The target was a bacterial tetratricopeptide repeat protein, and the binder was an antibody Fv directed at a site made of helices and their connecting loops.

Target sequence: MLESLEKMLAKGADNSLLRFGLGKGYLDLKDNAKAAEHLQRCVEFDPKYSAAWKLLGKAQLGQGDNAGARHAWEKGIEAALAHGDKQAEKEMAVFLKKLDRQA

Starting Fv sequence: VH: QVQLVQSGAEVKKPGSSVKVSCKASGYTLDERFISWVRQAPGQGLEWIGGIVEFLGLLNYNAKFQGRVTITVDKSTTTAYMELSSLRSEDTAVYFCARDGDDFVGFGMAVWGQGTTVTVSS VL: DIQMTQSPSSLSASVGDRVTITCKASQSIGTNLAWYQQKPGKAPKFLIYASDKLASGVPDRFSGSGSGTDFTLTISSLQPEDFATYFCQQLASLYWTFGQGTKLEIK

In silico complex, binder last:
Amino acid sequence: MLESLEKMLAKGADNSLLRFGLGKGYLDLKDNAKAAEHLQRCVEFDPKYSAAWKLLGKAQLGQGDNAGARHAWEKGIEAALAHGDKQAEKEMAVFLKKLDRQA
Amino acid sequence: QVQLVQSGAEVKKPGSSVKVSCKASGYTLDERFISWVRQAPGQGLEWIGGIVEFLGLLNYNAKFQGRVTITVDKSTTTAYMELSSLRSEDTAVYFCARDGDDFVGFGMAVWGQGTTVTVSS
Amino acid sequence: DIQMTQSPSSLSASVGDRVTITCKASQSIGTNLAWYQQKPGKAPKFLIYASDKLASGVPDRFSGSGSGTDFTLTISSLQPEDFATYFCQQLASLYWTFGQGTKLEIK
Repeated sequence: MLESLEKMLAKGADNSLLRFGLGKGYLDLKDNAKAAEHLQRCVEFDPKYSAAWKLLGKAQLGQGDNAGARHAWEKGIEAALAHGDKQAEKEMAVFLKKLDRQA
Repeated sequence: QVQLVQSGAEVKKPGSSVKVSCKASGYTLDERFISWVRQAPGQGLEWIGGIVEFLGLLNYNAKFQGRVTITVDKSTTTAYMELSSLRSEDTAVYFCARDGDDFVGFGMAVWGQGTTVTVSS
Repeated sequence: DIQMTQSPSSLSASVGDRVTITCKASQSIGTNLAWYQQKPGKAPKFLIYASDKLASGVPDRFSGSGSGTDFTLTISSLQPEDFATYFCQQLASLYWTFGQGTKLEIK
């Protein structure tokens, strides 16, 4: 999966689906820096896609960027509310509460 | 040869739900972007949503958010689209489609035959 | 959402004519644009991906061009089997949208 997506990026393909897949793939491999890079591009394509904000915050937290993670999850909740995605909203609210207790 | 075979036509009452199936033959569905599109009589194409089960990617057109559920059953290589709280304007042909041989969603290369859903009182 | 506007909504042409259909995006989509052909009672057929690349089995009289916001589909010499409705689709966003369609009628 990840290798196939990297080949497409190398050929000049660039869209929200590709960036989400790359971000998710690198997050699963614990490469938080690459995950954050691709997920940042994904939310630039689709600021309304709350799942991308959720994963971006996870990657940024893994980098020790707590301020970035907070911003990502706040933007993700905003996007989830705009689209009526209750599950995503609730998940990120939990993440923000956990972040507050660790700060 | 890859085929997507959809369930048969349905006649539904307003307020009910419909669940359309889309069975793939010749490969698995979990690594493919499976998309659902509808076309009301005499109208254009409207994207409903899509799924890549392996990535946990699930996305819906905001118009259908809260009424639509898209799933994949890997054991039967079947995708499903369920639309609830049906209204007369949901009368349409519903298509499933998947991406081409490349993963990245360059377009919907393979289409099911369509399932006519009629909502009437 | 990214709005896709096709022009014209319909046209009539003769066999052998060169036909051009345009599609305009409300914001830049790079080359993330596909074209489909649909005949009455049938599922759409994949024609063009990535703005200018032919899908498998599509005759080379079909071509696509454009990037950013302005895209064209061209049929260099119209054949009787080409009468259909043509749709563009943007795939830059995960919130995919289609143009309203262009109905091509043979005179």

Binder residues carry the prefix H: (heavy chain) or L: (light chain), and target residues carry none. Numbering is sequential along each chain. All structures and binding effects are model predictions, and experiments might show otherwise.

The site had a largely hydrophobic side, where the heavy chain met Met1, Leu5, Met8, Leu17, Leu18, Phe20 and Gly21. The light chain covered a more polar side that included Asp14, Asn15, Ser16, Asp46, Lys48, Tyr49 and His83. Each variant was built on the running best, initially the starting design.

## Variant 1

H:Phe103→Met and H:Val104→Pro were combined with L:Ala92→Tyr and L:Tyr95→Pro. H:Phe103 had touched Leu5, and H:Val104 had touched Leu5, Met8 and Leu18. L:Ala92 had shared a backbone hydrogen bond with Ser16, while L:Tyr95 lay against Asp46, Lys48, Tyr49 and His83.

Predicted binding was much weaker. L:Tyr92 reached Phe45 and H:Met103 shifted to Met8, but H:Pro104 lost Leu18 and L:Pro95 held no stable contact. Losing the broad footprint of L:Tyr95 probably contributed.

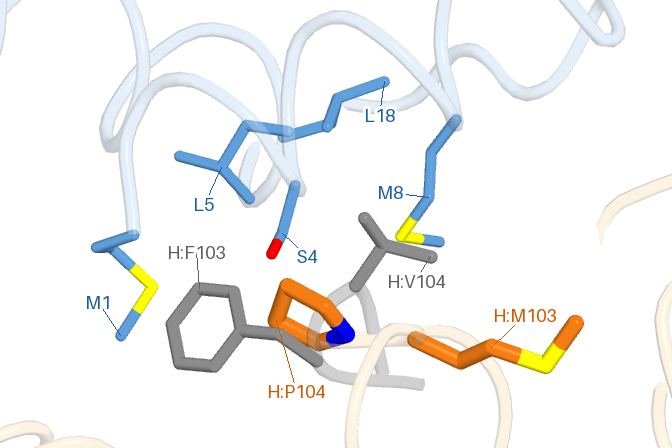
H:Val104→Pro and H:Phe103→Met near Leu5, Met8 and Leu18, with old side chains gray, new ones orange and target residues blue. Only one of the repeated predictions is pictured each time, with dashes for its possible hydrogen bonds; the text counts only contacts that most of the models share.

## Variant 2

H:Phe103→Leu replaced the ring beside Leu5, and L:Leu94→Ser replaced a side chain nestled against Ser16, Leu17 and Tyr49. The pair underperformed badly in silico. L:Ser94 hydrogen-bonded to Ser16 and Asp46 but gave up Leu17, and H:Leu103 only grazed Met8. Neighbouring bonds to Asp46 and Lys48 also disappeared, so in this setting the new polar contacts may not have covered the losses.

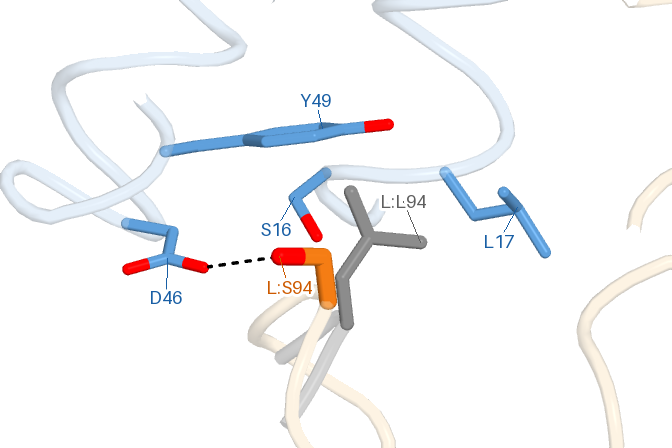
L:Leu94→Ser with Ser16, Leu17, Asp46 and Tyr49.

## Variant 3

H:Phe54→Val altered a contact with Met1, and H:Gly105→Leu added a side chain where glycine had scarcely met Leu17. Predicted binding was reduced. H:Leu105 settled against Leu17 and Leu18, while H:Val54 left the target. Nearby binder residues lost their packing with Leu5, Leu18 and Gly21, suggesting that this pair disturbed the surrounding fit.

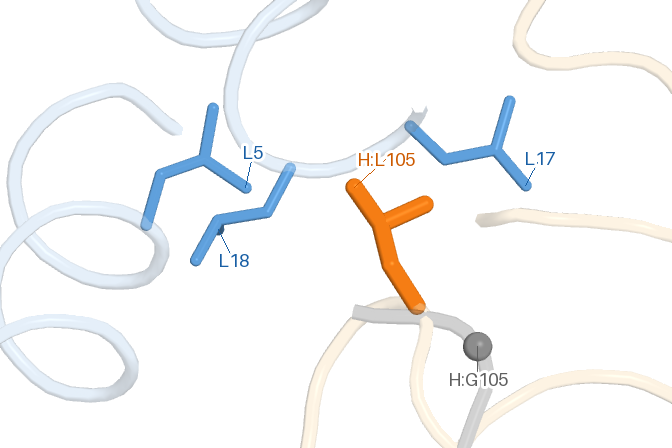
H:Gly105→Leu beside Leu5, Leu17 and Leu18.

## Variant 4

H:Phe103→Leu and L:Leu94→Ser returned, joined by H:Leu57→Ile and L:Leu91→Tyr. H:Leu57 had rested on Leu17 and Phe20, and L:Leu91 had brushed Asn15.

This variant outperformed the starting design in silico and became the running best. H:Ile57 kept both contacts, the L:Tyr91 backbone bonded to Asn15, and the L:Ser94 hydroxyl bonded to Ser16 and Asp46. New hydrogen bonds also joined H:Asn59 to Tyr49 and the H:Tyr60 backbone to His83. Comparison with variant 2 pointed to H:Ile57, L:Tyr91 or both, perhaps through better seating of the polar network.

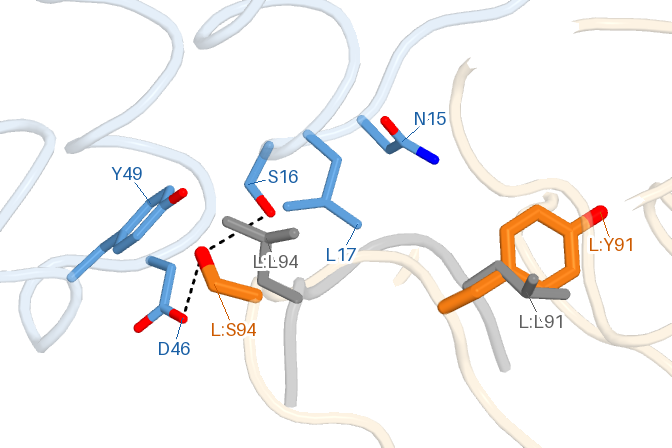
L:Leu94→Ser and L:Leu91→Tyr with Asn15, Ser16, Asp46 and Tyr49.

## Variant 5

The substitutions were H:Glu31→Tyr, H:Asn59→Trp, L:Ala92→Gln and L:Ser93→His. The original heavy-chain residues had contacted Met1 and Tyr49, respectively, and the light-chain pair Ser16 and Asp46.

Predicted binding fell sharply. H:Trp59 lay against Leu17 and Tyr49 without the former hydrogen bond, and both new light-chain residues reached Phe45. H:Tyr60 and H:Ala62 lost His83, so the added bulk may have displaced that edge of the interface.

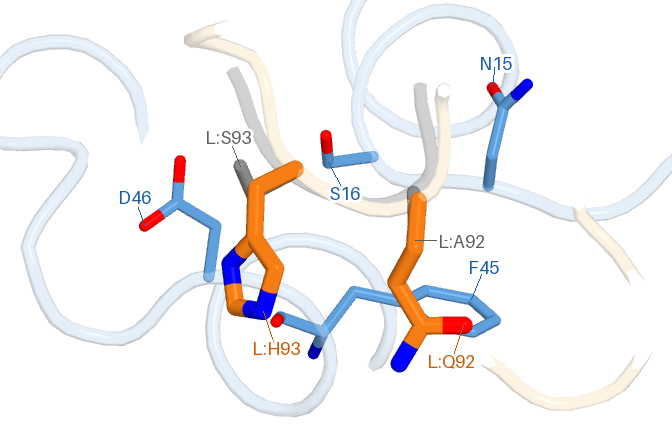
L:Ala92→Gln and L:Ser93→His near Ser16, Phe45 and Asp46.

## Variant 6

H:Phe54→Ile and H:Leu55→Asp changed residues lying on Met1 and Gly21, while L:Asn32→Tyr and L:Ala92→Leu changed hydrogen-bond partners of Asp14 and Ser16. Predicted binding was far weaker, and the Fv could not be placed reliably. A charge beside the hydrophobic patch or loss of the L:Asn32 amide could have been responsible.

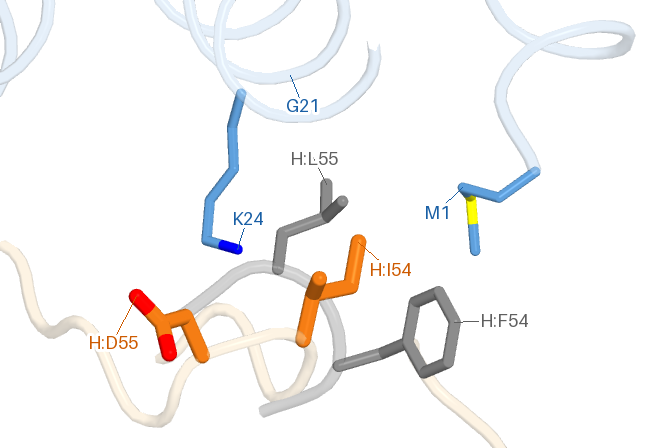
H:Leu55→Asp and H:Phe54→Ile, overlaid on the earlier design's pose, with Met1, Gly21 and Lys24.

## Variant 7

This variant carried H:Asn59→Asp, H:Asp102→Gly, L:Ala92→Leu and L:Tyr95→Phe. In order, the old residues had met Tyr49, Met8 (marginally), Ser16 and His83.

It underperformed the running best in silico. H:Asp59 preserved the Tyr49 bond, and L:Leu92 added packing with Asn15 and Phe45. However, neither L:Phe95 nor H:Tyr60 held His83, hinting that a polar tip at L:95 helped secure that edge.

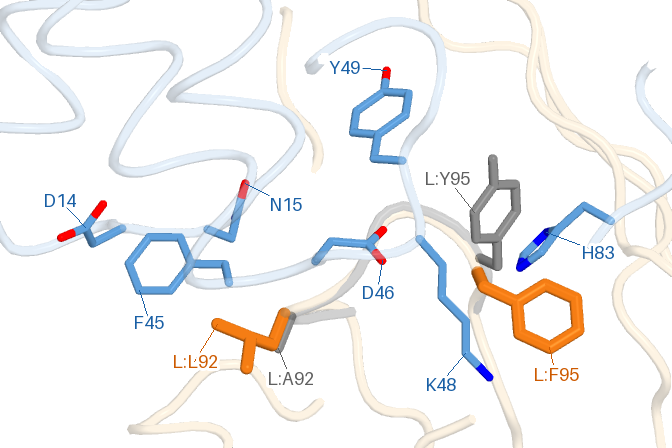
L:Ala92→Leu and L:Tyr95→Phe with Asn15, Phe45, Asp46 and His83.

## Variant 8

H:Phe33→Ile, H:Leu55→Lys and H:Ile57→Val altered the group covering Leu17, Phe20 and Gly21, and L:Ser93→Asn altered a neighbour of Ser16 and Asp46. The result was much weaker predicted binding, with no dependable binding geometry. Shrinking two hydrophobic side chains while adding a charge plausibly loosened the heavy chain's fit.

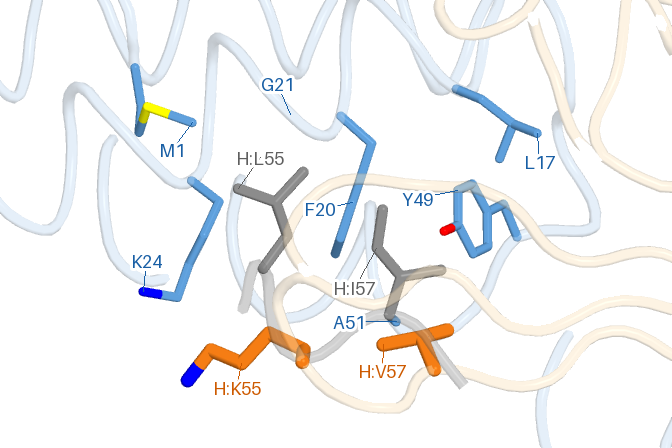
H:Ile57→Val and H:Leu55→Lys near Leu17, Phe20, Gly21 and Lys24.

## Variant 9

L:Tyr91→Leu, L:Ala92→Ser, L:Ser93→Pro and L:Tyr95→Ser all fell in CDR-L3, the light-chain loop contacting Asn15, Ser16, Asp46 and His83. Predicted binding was greatly reduced. L:Leu91 and L:Ser92 kept their backbone bonds, but L:Pro93, which has no amide hydrogen, made none to Ser16. L:Ser95 appeared too short to reach His83, which also lost H:Tyr60 and H:Ala62.

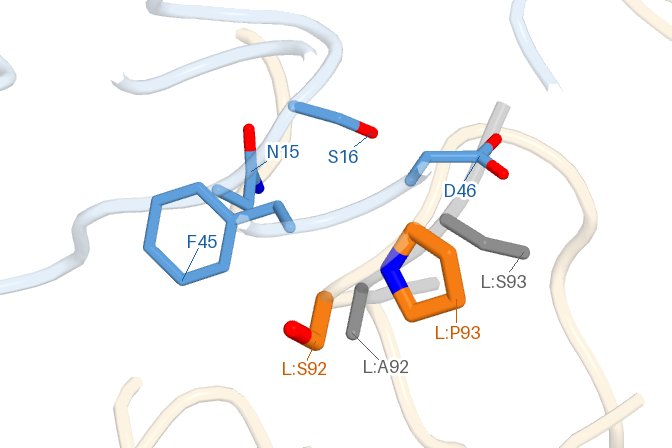
L:Ala92→Ser and L:Ser93→Pro beside Asn15, Ser16, Phe45 and Asp46.

## Variant 10

H:Leu55→Phe, H:Asp102→Glu and H:Val104→Leu accompanied L:Tyr91→Gly. H:Leu55 had covered Gly21, H:Asp102 and H:Val104 had skimmed Met8, and L:Tyr91 had bonded to Asn15.

Predicted binding was weaker, although H:Phe55 added Met1 and Leu5, H:Glu102 formed a salt bridge with Lys11, and H:Leu104 engaged Met8, Asn15 and Leu18. L:Gly91 lost contact, and glycine's flexibility may have outweighed those additions.

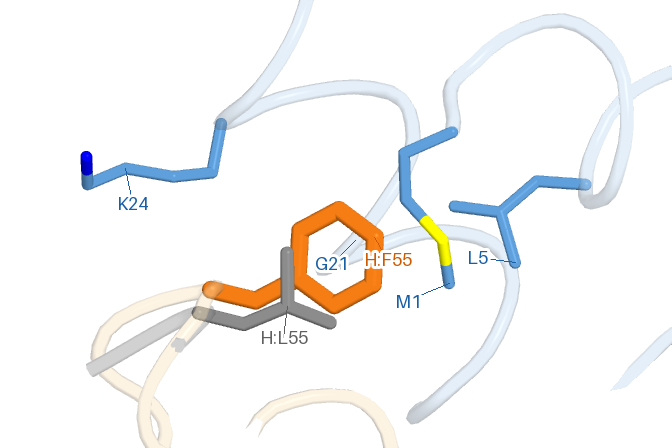
H:Leu55→Phe with Met1, Leu5, Gly21 and Lys24.

## Variant 11

H:Asn59→His, H:Asp102→Phe, L:Asn32→Tyr and L:Ser93→Thr were made together. The asparagines had hydrogen-bonded to Tyr49 and the Asp14 backbone, H:Asp102 had grazed Met8, and L:Ser93 had met Ser16 and Asp46.

The variant underperformed severely in silico, and its placement was uncertain. Rings may have been poor substitutes for the two compact amides, though no contacts were available to test that idea.

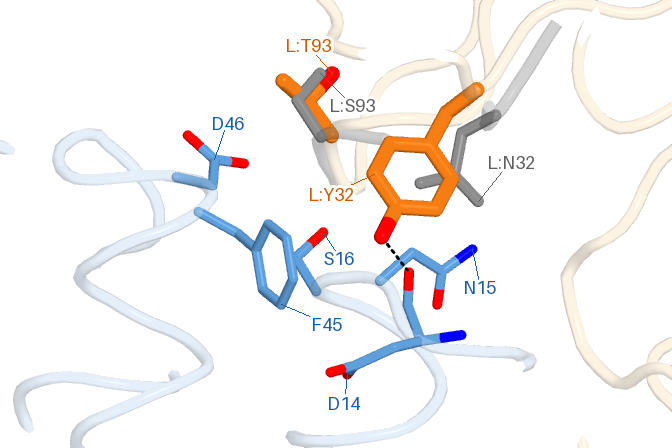
L:Asn32→Tyr and L:Ser93→Thr near Asp14, Asn15, Ser16 and Asp46.

## Variant 12

H:Leu55→Ile, H:Asn59→Leu, H:Gly105→Ala and L:Asn32→Asp changed partners of Gly21, Tyr49, Asn15 and Asp14, respectively. Predicted binding dropped steeply, and no reliable complex emerged. Neither leucine nor charged aspartate can donate a side-chain hydrogen bond as asparagine does, and L:Asp32 might also have repelled Asp14.

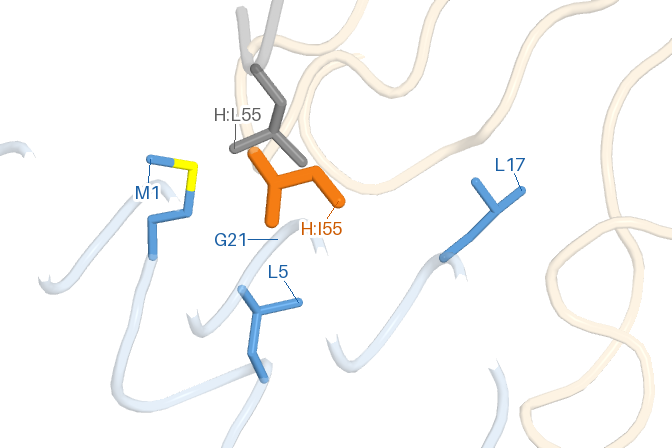
H:Leu55→Ile with Met1, Leu5, Leu17 and Gly21.

## Variant 13

L:Ala92→Tyr and L:Tyr95→Pro were revisited as a pair, at positions then contacting Ser16 and His83. Predicted binding was again much weaker. L:Tyr92 reached Phe45, but L:Pro95 disengaged, H:Tyr60 lost His83, and L:Ser93 and L:Ser94 lost backbone bonds to Ser16. Proline may have distorted the loop, although a cost from the tyrosine could not be excluded.

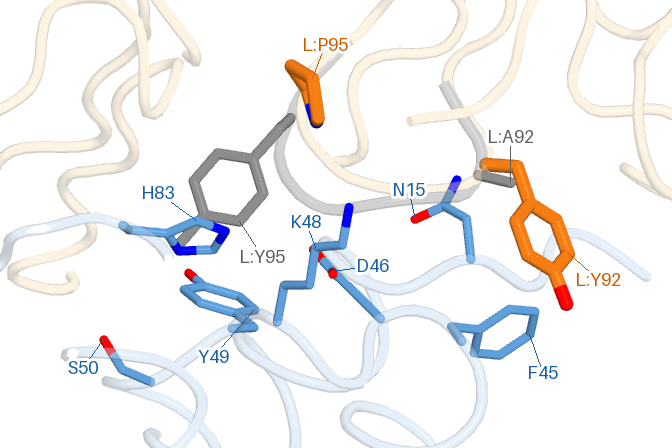
L:Ala92→Tyr and L:Tyr95→Pro with Phe45, Asp46, Tyr49 and His83.

## Variant 14

H:Glu31→Ile changed a residue on Met1, and H:Phe106→Leu changed one on Met8, Ala13 and Asn15. Predicted binding was essentially unchanged, and the running best was retained. H:Ile31 still met Met1, and H:Leu106 kept Met8 and Ala13, suggesting that neither the charge nor the ring was essential.

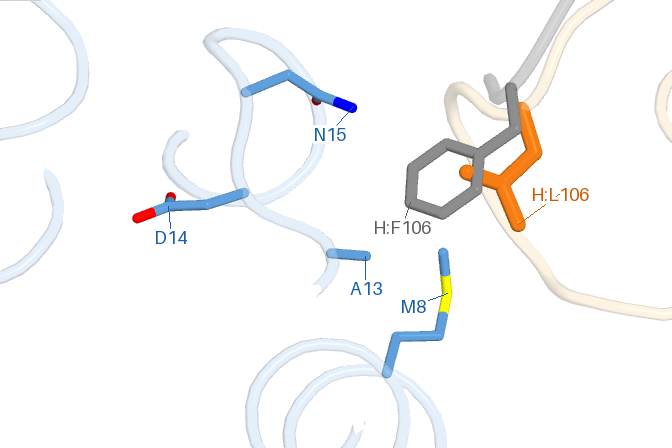
H:Phe106→Leu beside Met8, Ala13 and Asn15.

## Variant 15

H:Leu55→Arg replaced the side chain over Gly21, and H:Asp102→Thr replaced one at the fringe of Met8. Weaker predicted binding followed. H:Arg55 traded Gly21 for Leu5, while H:Thr102 remained peripheral. Leucine probably suited the shallow helix surface at Gly21 better than a long, charged side chain did.

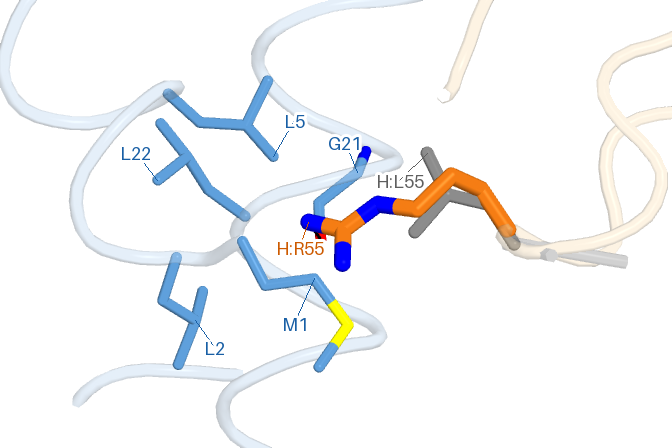
H:Leu55→Arg near Met1, Leu5 and Gly21.

## Variant 16

H:Asp102→Trp and L:Ala92→Leu enlarged residues that had, respectively, brushed Met8 and bonded to Ser16. Predicted binding was improved, and both substitutions entered the running best.

L:Leu92 kept the Ser16 backbone bonds and added packing against Asn15 and Phe45, while H:Gln65 reached Gly84. H:Trp102 still only skimmed Met8. The leucine offered the more visible explanation, but it had also appeared in variants 6 and 7, so any benefit apparently depended on the accompanying substitutions.

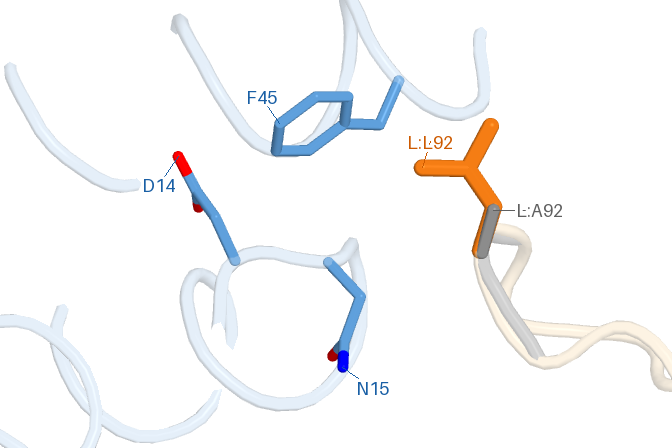
L:Ala92→Leu with Asp14, Asn15 and Phe45.

## Variant 17

H:Phe54→Ala, H:Gly105→Phe and H:Phe106→Glu were combined with L:Tyr95→Glu. H:Phe54 had touched Met1, H:Gly105 had grazed Asn15, H:Phe106 by then had no persistent contact, and L:Tyr95 had rested on Asp46 and His83.

The combination outperformed the running best in silico and replaced it. H:Phe105 covered Leu17 and Leu18 and bonded to Asn15 through its backbone. L:Glu95 and H:Gln65 hydrogen-bonded to His83, and H:Glu106 lay against Met8. Together these gains probably outweighed the Met1 contact given up by H:Ala54.

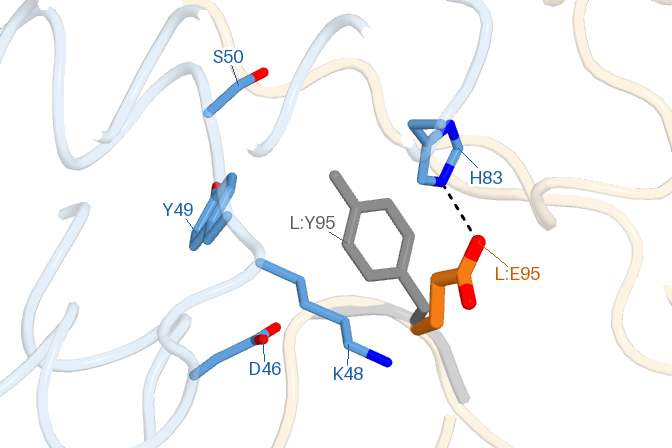
L:Tyr95→Glu with Asp46, Lys48, Tyr49 and His83.

## Variant 18

H:Leu103→Met and H:Val104→Pro changed two neighbours of Met8, of which only the valine had packed firmly. Predicted binding stayed about the same, so neither was kept. H:Met103 remained marginal, and H:Pro104 added Leu5 while H:Phe105 lost its Asn15 bond, changes that may have cancelled out.

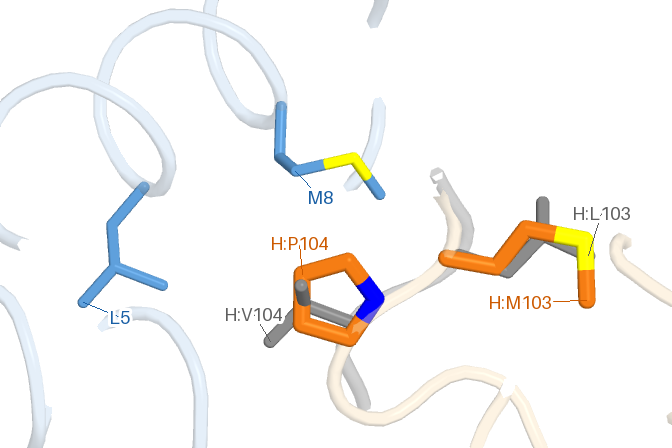
H:Val104→Pro and H:Leu103→Met beside Leu5 and Met8.

## The final design and the target's preferences

Variant 17 was the overall best, with a confidently modelled interface and much stronger predicted binding than the starting design. It combined the substitutions of variants 4, 16 and 17.

Final Fv sequence: VH: QVQLVQSGAEVKKPGSSVKVSCKASGYTLDERFISWVRQAPGQGLEWIGGIVEALGILNYNAKFQGRVTITVDKSTTTAYMELSSLRSEDTAVYFCARDGDWLVFEGMAVWGQGTTVTVSS VL: DIQMTQSPSSLSASVGDRVTITCKASQSIGTNLAWYQQKPGKAPKFLIYASDKLASGVPDRFSGSGSGTDFTLTISSLQPEDFATYFCQQYLSSEWTFGQGTKLEIK

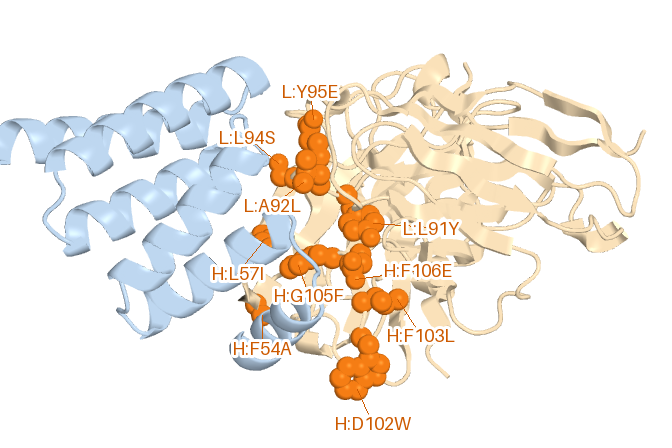
The final complex, with the target pale blue, the binder pale orange and side chains that differ from the start as orange spheres.

On the hydrophobic side, the predictions favored nonpolar cover: H:Phe33 and L:Trp96 on Leu17, H:Phe105 across Leu17 and Leu18, H:Ile57 on Phe20, and H:Leu55 on Met1 and Gly21. Positions H:31, H:103, H:104 and H:106 were more tolerant of change.

On the polar side, they favored compact hydrogen-bonding residues: L:Asn32 at Asp14 and Asn15, H:Asn59 at Tyr49, and L:Ser93 and L:Ser94 at Ser16 and Asp46. L:Leu92 paired backbone bonding to Ser16 with packing on Phe45. His83 was best served by a long side chain with a polar tip at L:95, either tyrosine or glutamate, supported by framework residues H:Tyr60, H:Ala62 and H:Gln65.

Because substitutions always came in groups, these preferences remained inferences. The predictions disfavored variants that replaced L:Asn32, H:Asn59 or L:Ser93, put a charge at H:55, placed glycine at L:91, or introduced proline at L:93 or L:95. They favored added packing when the hydrogen bonds around Asn15, Ser16 and His83 were preserved.